# Reading an antibody interface with SarZ

SarZ is a bacterial transcriptional regulator of the helix-turn-helix type. The site considered here is a mostly helical surface where acidic and basic side chains lie among hydrophobic ones.

The target sequence, which may cover only part of the protein: MLSRCIHAISDTKFKELDLQKGQFIFLTRVCENPGINQIDLSNLLKVDKTTTTKAIQKLINSGYIRKTRDDLDKRMWHLYAEKKGLETYTLVIEEENRNIVACFTGFTEEEKASVQRLVKKMRENIENDWKILKNT

The binder is an antibody Fv, made of the variable domains of a heavy chain (HC) and a light chain (LC).

The starting sequences: VH: QVQLVQSGAEVKKPGASVKVSCKAFGYTSTIYEIHWVRQAPGQGLEWVGWILFNNDFPRYAQKFQGRVTMTRDTSISTAYMELSRLRSDDTAVYYCARRYLRSPEPFYSWGQGTMVTVSS VL: DIQMTQSPSSVSASVGDRVTIACQASQYIIFSVNWYQQRPGKAPQLLIYAASFLKSGVPSRFSGSGSGTDFTLTINSLQPEDFATYYCQQGYDLPLTFGGGTKLEIK

The two are predicted to dock like this:
């Protein structure tokens, strides 16, 4: 129960940003992983390939990212942020960070420190399980 | 746990350039910002600029625009700040500082500082 | 540019005292104030971010408060290691700017 509540708080914040700025979650991951291909991006975000392809194309059309064909596998594309994309990324991350701070309104210092510590541990534990599922 | 280690003190003449290095030791695979902050002797702190480490994306304070260049080499986990056309009022300790990109916590780690002295 | 006006510029206090340092922004910055401690000859170290969040490992005798334009750092029951210079810094907009500093000296 408690871990579900802590997880839900973090997920609600990120889902709200994704729903209102759906294409920006893909932009942020491309900025953080220069040269990522579409398959790895889809796996990283846990989003199906068709949805990922549509989001990428919209971001390309809007001038946020570009793609470059792989030298060895001509069916593979590598994704990079354009200058416009990197500028937007820094603004979105600062807004996200401010929203995280707002989530702790009314918390004591001990409560804030405990939640941040526990959520970090939860993320670390789940990252291993995701790697196992991705490989199966 | 991550340490930032800066290059040694520099003495320069007016009109010269200086390039200060900032190397990260420890686990550095996370994406981060490197900021540069200077402090003249007996004075406060002044922000010079920053670079988005993984994307070679720098931003500079207006005061330094045209005189400062911030770069990085990801293969050796090192950021650089180069300041050209040095003046005596550029004499300061230059610090590098690190921030994770998706954290509300700002400069969580600082280098030891690099003294740059500009004298005739 | 956002100016940060910090006061007092220096304060003399004894071990066990309570000290309050003020910082005022030239415009509304929500919670975007950070506080640093700088010991003589050392780099600054983060104490508090986003006005009131303690960095991990910072003693609970440090606290921050405020929003909008007026912010404070409070040190309850001063310890010998707390005699240092303190800086506020706005993280709201570029260029990032610092207060002028408050030197905390032993009485």

Binder residues carry an HC or LC label, and unlabelled residues belong to the target. Numbering runs sequentially along each chain rather than following an antibody scheme. Every structure here, and every gain, loss or tie in binding, is a computational estimate rather than a measurement. Each design is made from, and compared with, the best one so far, called the reference.

## CDR-H1 and CDR-H3

Q: Is HC E33Y predicted to make the binder less effective at binding the target?

A: No, far more effective. In CDR-H1, HC E33 places a negative charge near another on target E94. Tyrosine removes that pairing and rests against T90, while HC W50 loses its contact with T90 and HC P104 its contact with N97. Relief of repulsion and the new ring contact probably both help, though this change cannot separate them. The design becomes the reference.

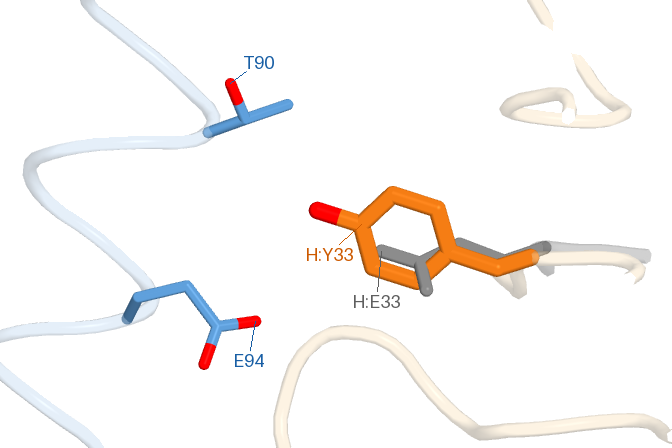
HC E33Y beside target T90 and E94, with the old side chain gray, the new one orange and target residues blue. The close-ups each come from a single predicted structure, whose polar contacts are dashed; the description keeps to bonds found in a majority of the models.

Q: Is the interaction with the target likely to be reinforced by HC S103T?

A: No, it is likely left as is. This CDR-H3 residue hydrogen-bonds to target N97 through its backbone, which serine and threonine can do equally well. Contacts appear between LC F31 and R98 and between LC S52 and K112, without evident benefit. The reference keeps serine.

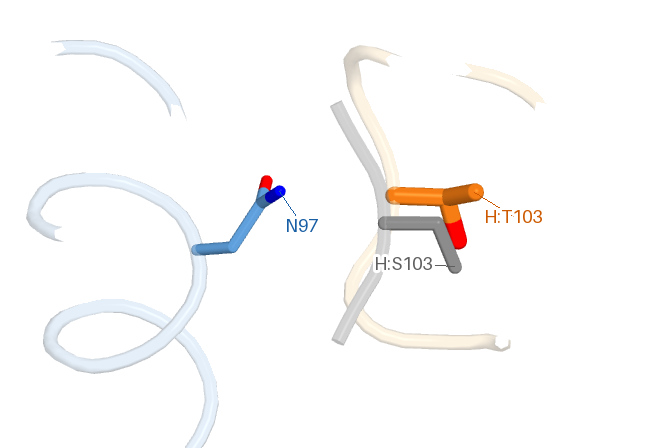
HC S103T beside target N97.

## CDR-H2 and other loops around the site

Q: How is the computed favourability of binding affected by HC N55F + HC F57N + LC A50Q?

A: It goes down sharply. In the reference's CDR-H2, HC N55 hydrogen-bonds to the backbone of target C31 and touches L86, while HC F57 lies against L86 and E87. LC A50, in CDR-L2, sits against V101.

The variant cannot be placed reliably on the target, so its contacts are unknown. Losing the ring at HC 57 or crowding V101 with glutamine could each hurt, but no single change can be blamed. None is kept.

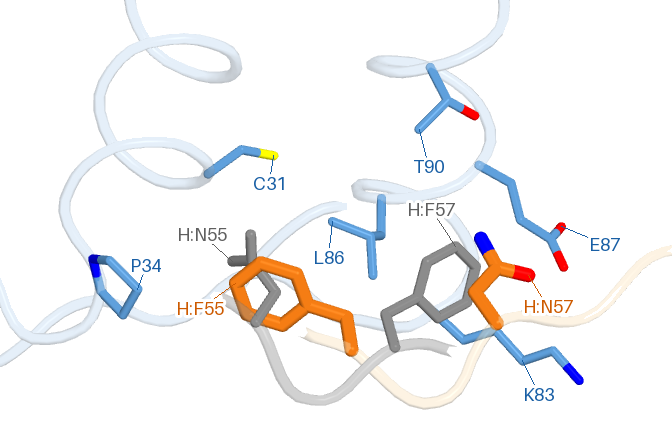
HC N55F + HC F57N with target C31, P34, K83, L86, E87 and T90.

Q: How does HC I31V + HC N55Y + LC F31N stack up against the reference on predicted binding?

A: Roughly level. In CDR-H1, HC 31 trades contact with target E32 for Y89. Tyrosine at HC 55 preserves both the bond to the C31 backbone and the L86 contact, so an aromatic ring can fit there. In CDR-L1, asparagine only grazes V101, where LC F31 makes firm contact.

Elsewhere, HC F57, HC L101 and HC R102 gain packing with K83, E94 and E32 respectively, and LC F53 leaves K112. Gains and losses may cancel, and the reference stands.

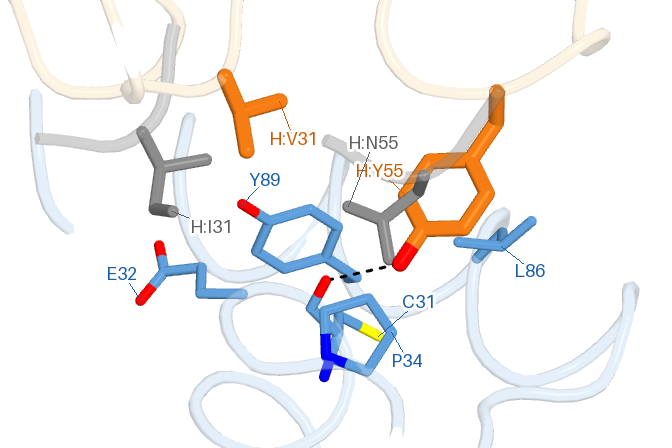
HC N55Y + HC I31V with target C31, E32, P34, L86 and Y89.

## CDR-H1 and the light-chain loops

Q: After HC Y33E + LC I30F + LC F31N, does predicted binding go down?

A: Yes, a long way. In the reference, HC Y33 meets target T90, LC I30 just brushes R98, and LC F31 covers V101. No dependable structure emerges for the variant. Glutamate returning near E94 is the natural suspect, given the first design, although the light-chain changes may contribute. All are set aside.

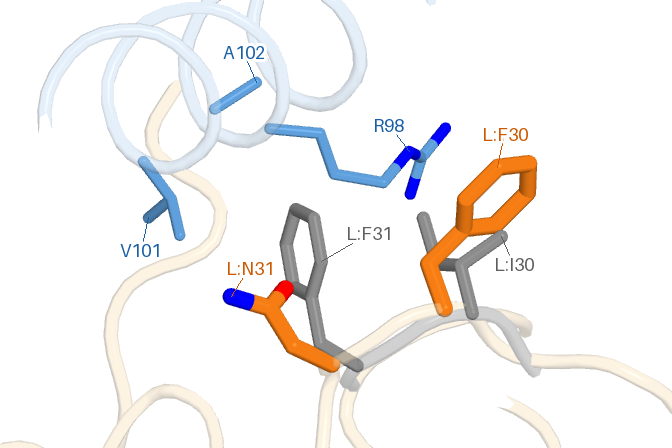
LC F31N + LC I30F, overlaid on the reference pose, with target R98, V101 and A102.

Q: Is LC S32D expected to render the binder less effective?

A: No, about equally effective. Serine in CDR-L1 hardly reaches target R98, whereas aspartate forms a salt bridge with it. The attraction may only repay the cost of drawing both charges away from water, as often happens on protein surfaces. The change is not carried forward.

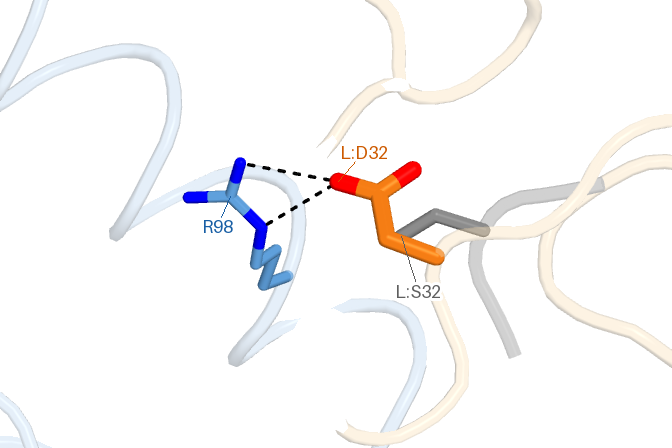
LC S32D beside target R98.

Q: Is LC F53N likely to strengthen the interaction?

A: No, it likely stays much the same. The CDR-L2 phenylalanine lies against target V101, F104 and K112, while asparagine merely skims V101 and K112. Losing that packing costs little, which suggests that this ring carries little of the interface. The reference retains phenylalanine.

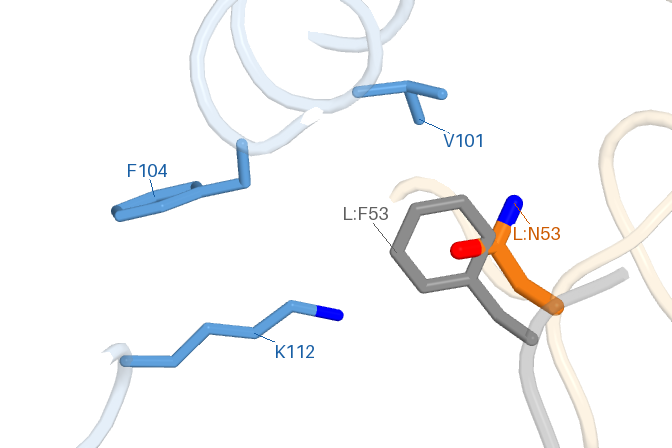
LC F53N with target V101, F104 and K112.

## The heavy chain around target E32, I93 and E94

Q: What happens to the predicted favourability of binding with HC I31L + HC L101V + HC R102H?

A: It goes up. HC L31 touches target E32 as isoleucine does. In CDR-H3, HC V101 keeps leucine's contacts with Y89 and I93 and its backbone hydrogen bond to N97. HC R102 forms salt bridges with E32 and E96 but also sits near the positive R29. Histidine, which is mostly uncharged, gives up the bridges and that repulsion, hydrogen-bonds to E32 and stays against I93.

In addition, HC N54 gains a bond to the C31 backbone, HC F57 reaches K83, and LC F31 reaches R98. Less repulsion and a better fit are plausible reasons, but the credit belongs to the changes as a group. All three enter the new reference.

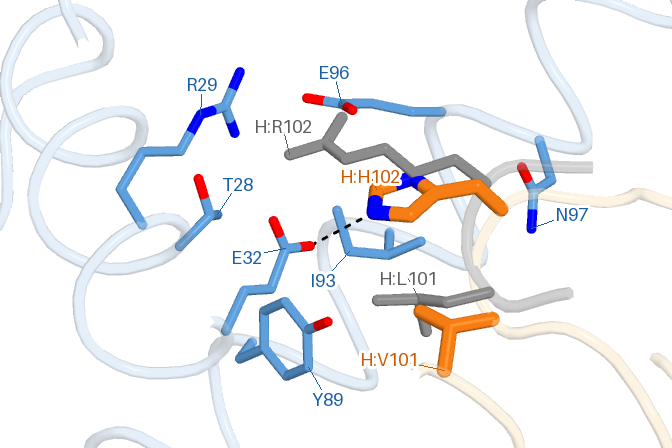
HC R102H + HC L101V with target residues including R29, E32, Y89, I93, E96 and N97.

Q: Where does HC Y33N + HC R99T + HC V101T stand against the reference on modelled binding?

A: Far behind it. These changes remove the ring on target T90, take away the CDR-H3 arginine that pairs with E94, and put a hydroxyl where valine meets Y89 and I93. Any of these could be costly, but the variant's placement is too uncertain to show what replaces the old contacts. The reference is unchanged.

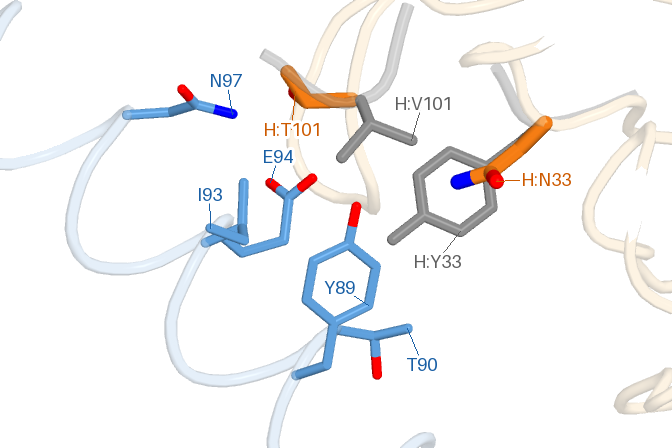
HC V101T + HC Y33N, overlaid on the reference pose, with target Y89, T90, I93, E94 and N97.

Q: Does computed binding fall after HC L31H + HC F57I + HC H102Q?

A: Yes, steeply. HC H31 still touches target E32 and adds a hydrogen bond to its backbone. However, HC I57 holds L86 while losing K83 and E87, and HC Q102 keeps the bond to E32 but leaves I93. HC N54 also loses its bonds to the backbone of C31 and E32. Together, these losses seem to outweigh the new bond. None of the changes is kept.

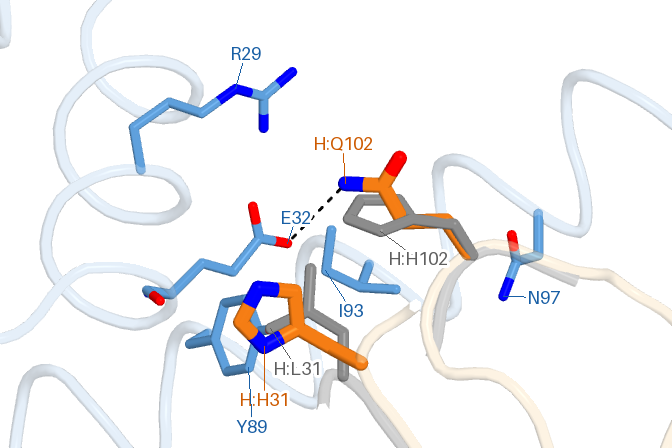
HC H102Q + HC L31H with target R29, E32, Y89, I93 and N97.

Q: Is HC R99K predicted to leave the binder less effective?

A: Yes, far less effective. Arginine forms a salt bridge with target E94. Lysine instead hydrogen-bonds to N33 and the backbone of E32, and the binder shifts on the target. HC N54 loses its bond to C31, and HC F57 leaves K83. Positive charge alone appears insufficient here, perhaps because pairing with E94 needs arginine's reach and broad, flat tip. Arginine stays.

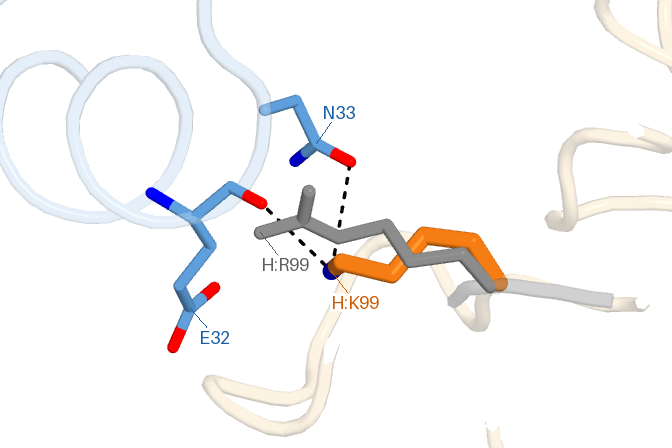
HC R99K with target E32 and N33, the reference binder overlaid on the variant's pose.

## The patches around target V101 and L86

Q: Is the interaction likely to be reinforced by HC L31I + HC P106Q + LC F31N?

A: No, it is likely undermined. Both residues at HC 31 touch target E32, and neither residue at HC 106, in CDR-H3, makes lasting contact with the target. LC F31 spreads over R98, V101 and A102, whereas asparagine scarcely meets V101. HC N54 loses its bonds to the C31 and E32 backbone, while LC Y49 gains one to K112.

The lost ring may matter, but LC F31N also appears in an earlier design that comes out level. Altered loop shape from the heavy-chain changes is another possibility. The reference holds.

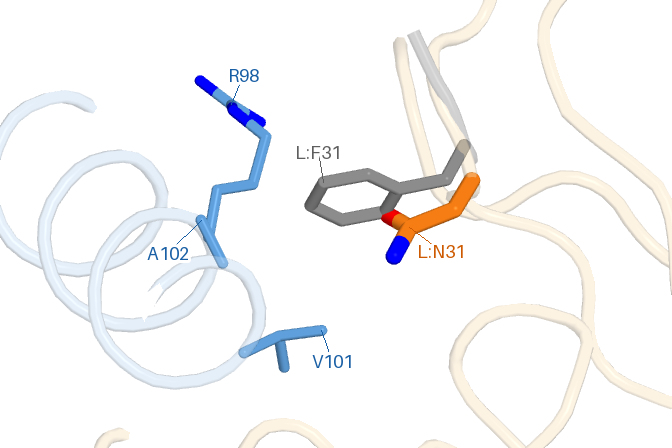
LC F31N with target R98, V101 and A102.

Q: How does LC F53Y affect the computed favourability of binding?

A: It is essentially unaffected. Either ring rests on target V101, and the added hydroxyl gains no target partner. Taken with the asparagine result, this points to a tolerant position. The change is not adopted.

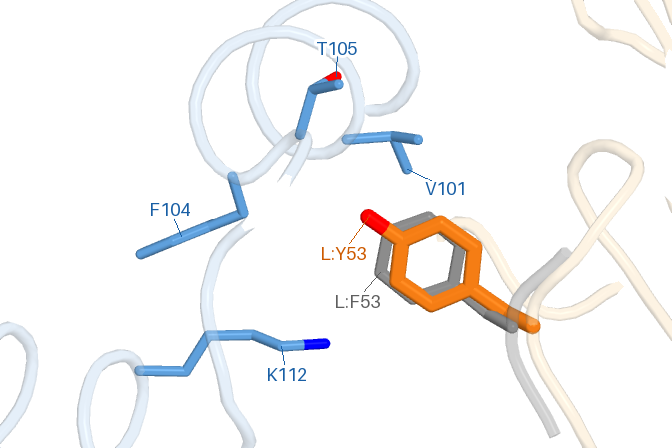
LC F53Y with target V101, F104, T105 and K112.

Q: How does HC F57I compare with the reference on predicted binding?

A: It falls behind. Phenylalanine spans target K83, L86 and E87, while isoleucine reaches only K83 and L86. A flat ring probably covers this helical surface better than a branched side chain. The drop is smaller than with HC L31H + HC F57I + HC H102Q, suggesting that at least one of those companion changes adds a cost. Phenylalanine stays.

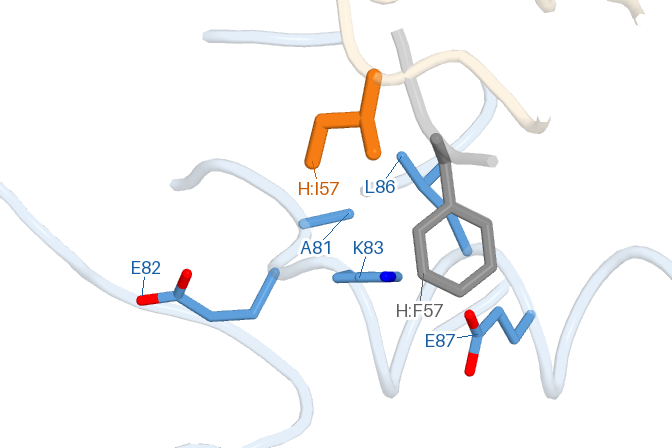
HC F57I with target A81, E82, K83, L86 and E87.

## The whole interface

The best design overall carries HC E33Y + HC I31L + HC L101V + HC R102H. It is predicted to bind far better than the start, and its interface is modelled with moderate confidence.

Its sequences: VH: QVQLVQSGAEVKKPGASVKVSCKAFGYTSTLYYIHWVRQAPGQGLEWVGWILFNNDFPRYAQKFQGRVTMTRDTSISTAYMELSRLRSDDTAVYYCARRYVHSPEPFYSWGQGTMVTVSS VL: DIQMTQSPSSVSASVGDRVTIACQASQYIIFSVNWYQQRPGKAPQLLIYAASFLKSGVPSRFSGSGSGTDFTLTINSLQPEDFATYYCQQGYDLPLTFGGGTKLEIK

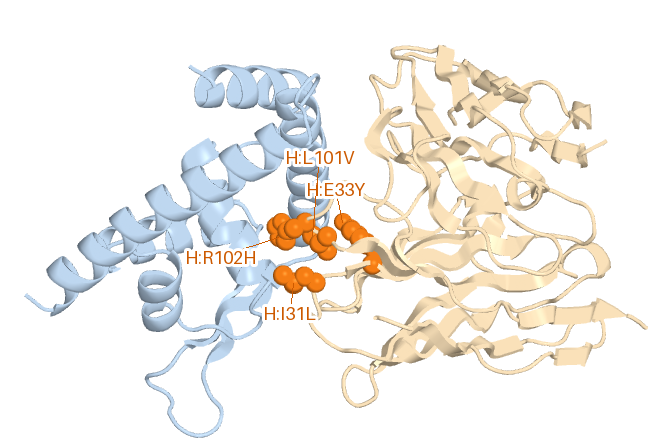
The final complex, with the target pale blue, the binder pale orange and side chains that differ from the start as orange spheres.

The predictions favour an interface carried mainly by the heavy chain. Single changes give the firmest evidence: tyrosine at HC 33 against target T90, arginine at HC 99 paired with E94, and phenylalanine at HC 57 across K83, L86 and E87. Supported only as a group are leucine at HC 31, valine at HC 101 against Y89 and I93, and histidine at HC 102 between E32 and I93. Hydrogen bonds from HC N54 and HC N55 to the target backbone accompany this arrangement.

The light chain covers V101 and appears more forgiving at LC 32 and LC 53. Phenylalanine at LC 31 and alanine at LC 50 are prudent to keep, although neither is tested alone.

The predictions disfavour glutamate at HC 33 near E94, lysine as a substitute for HC R99, and trading the ring at HC 57 for a smaller side chain.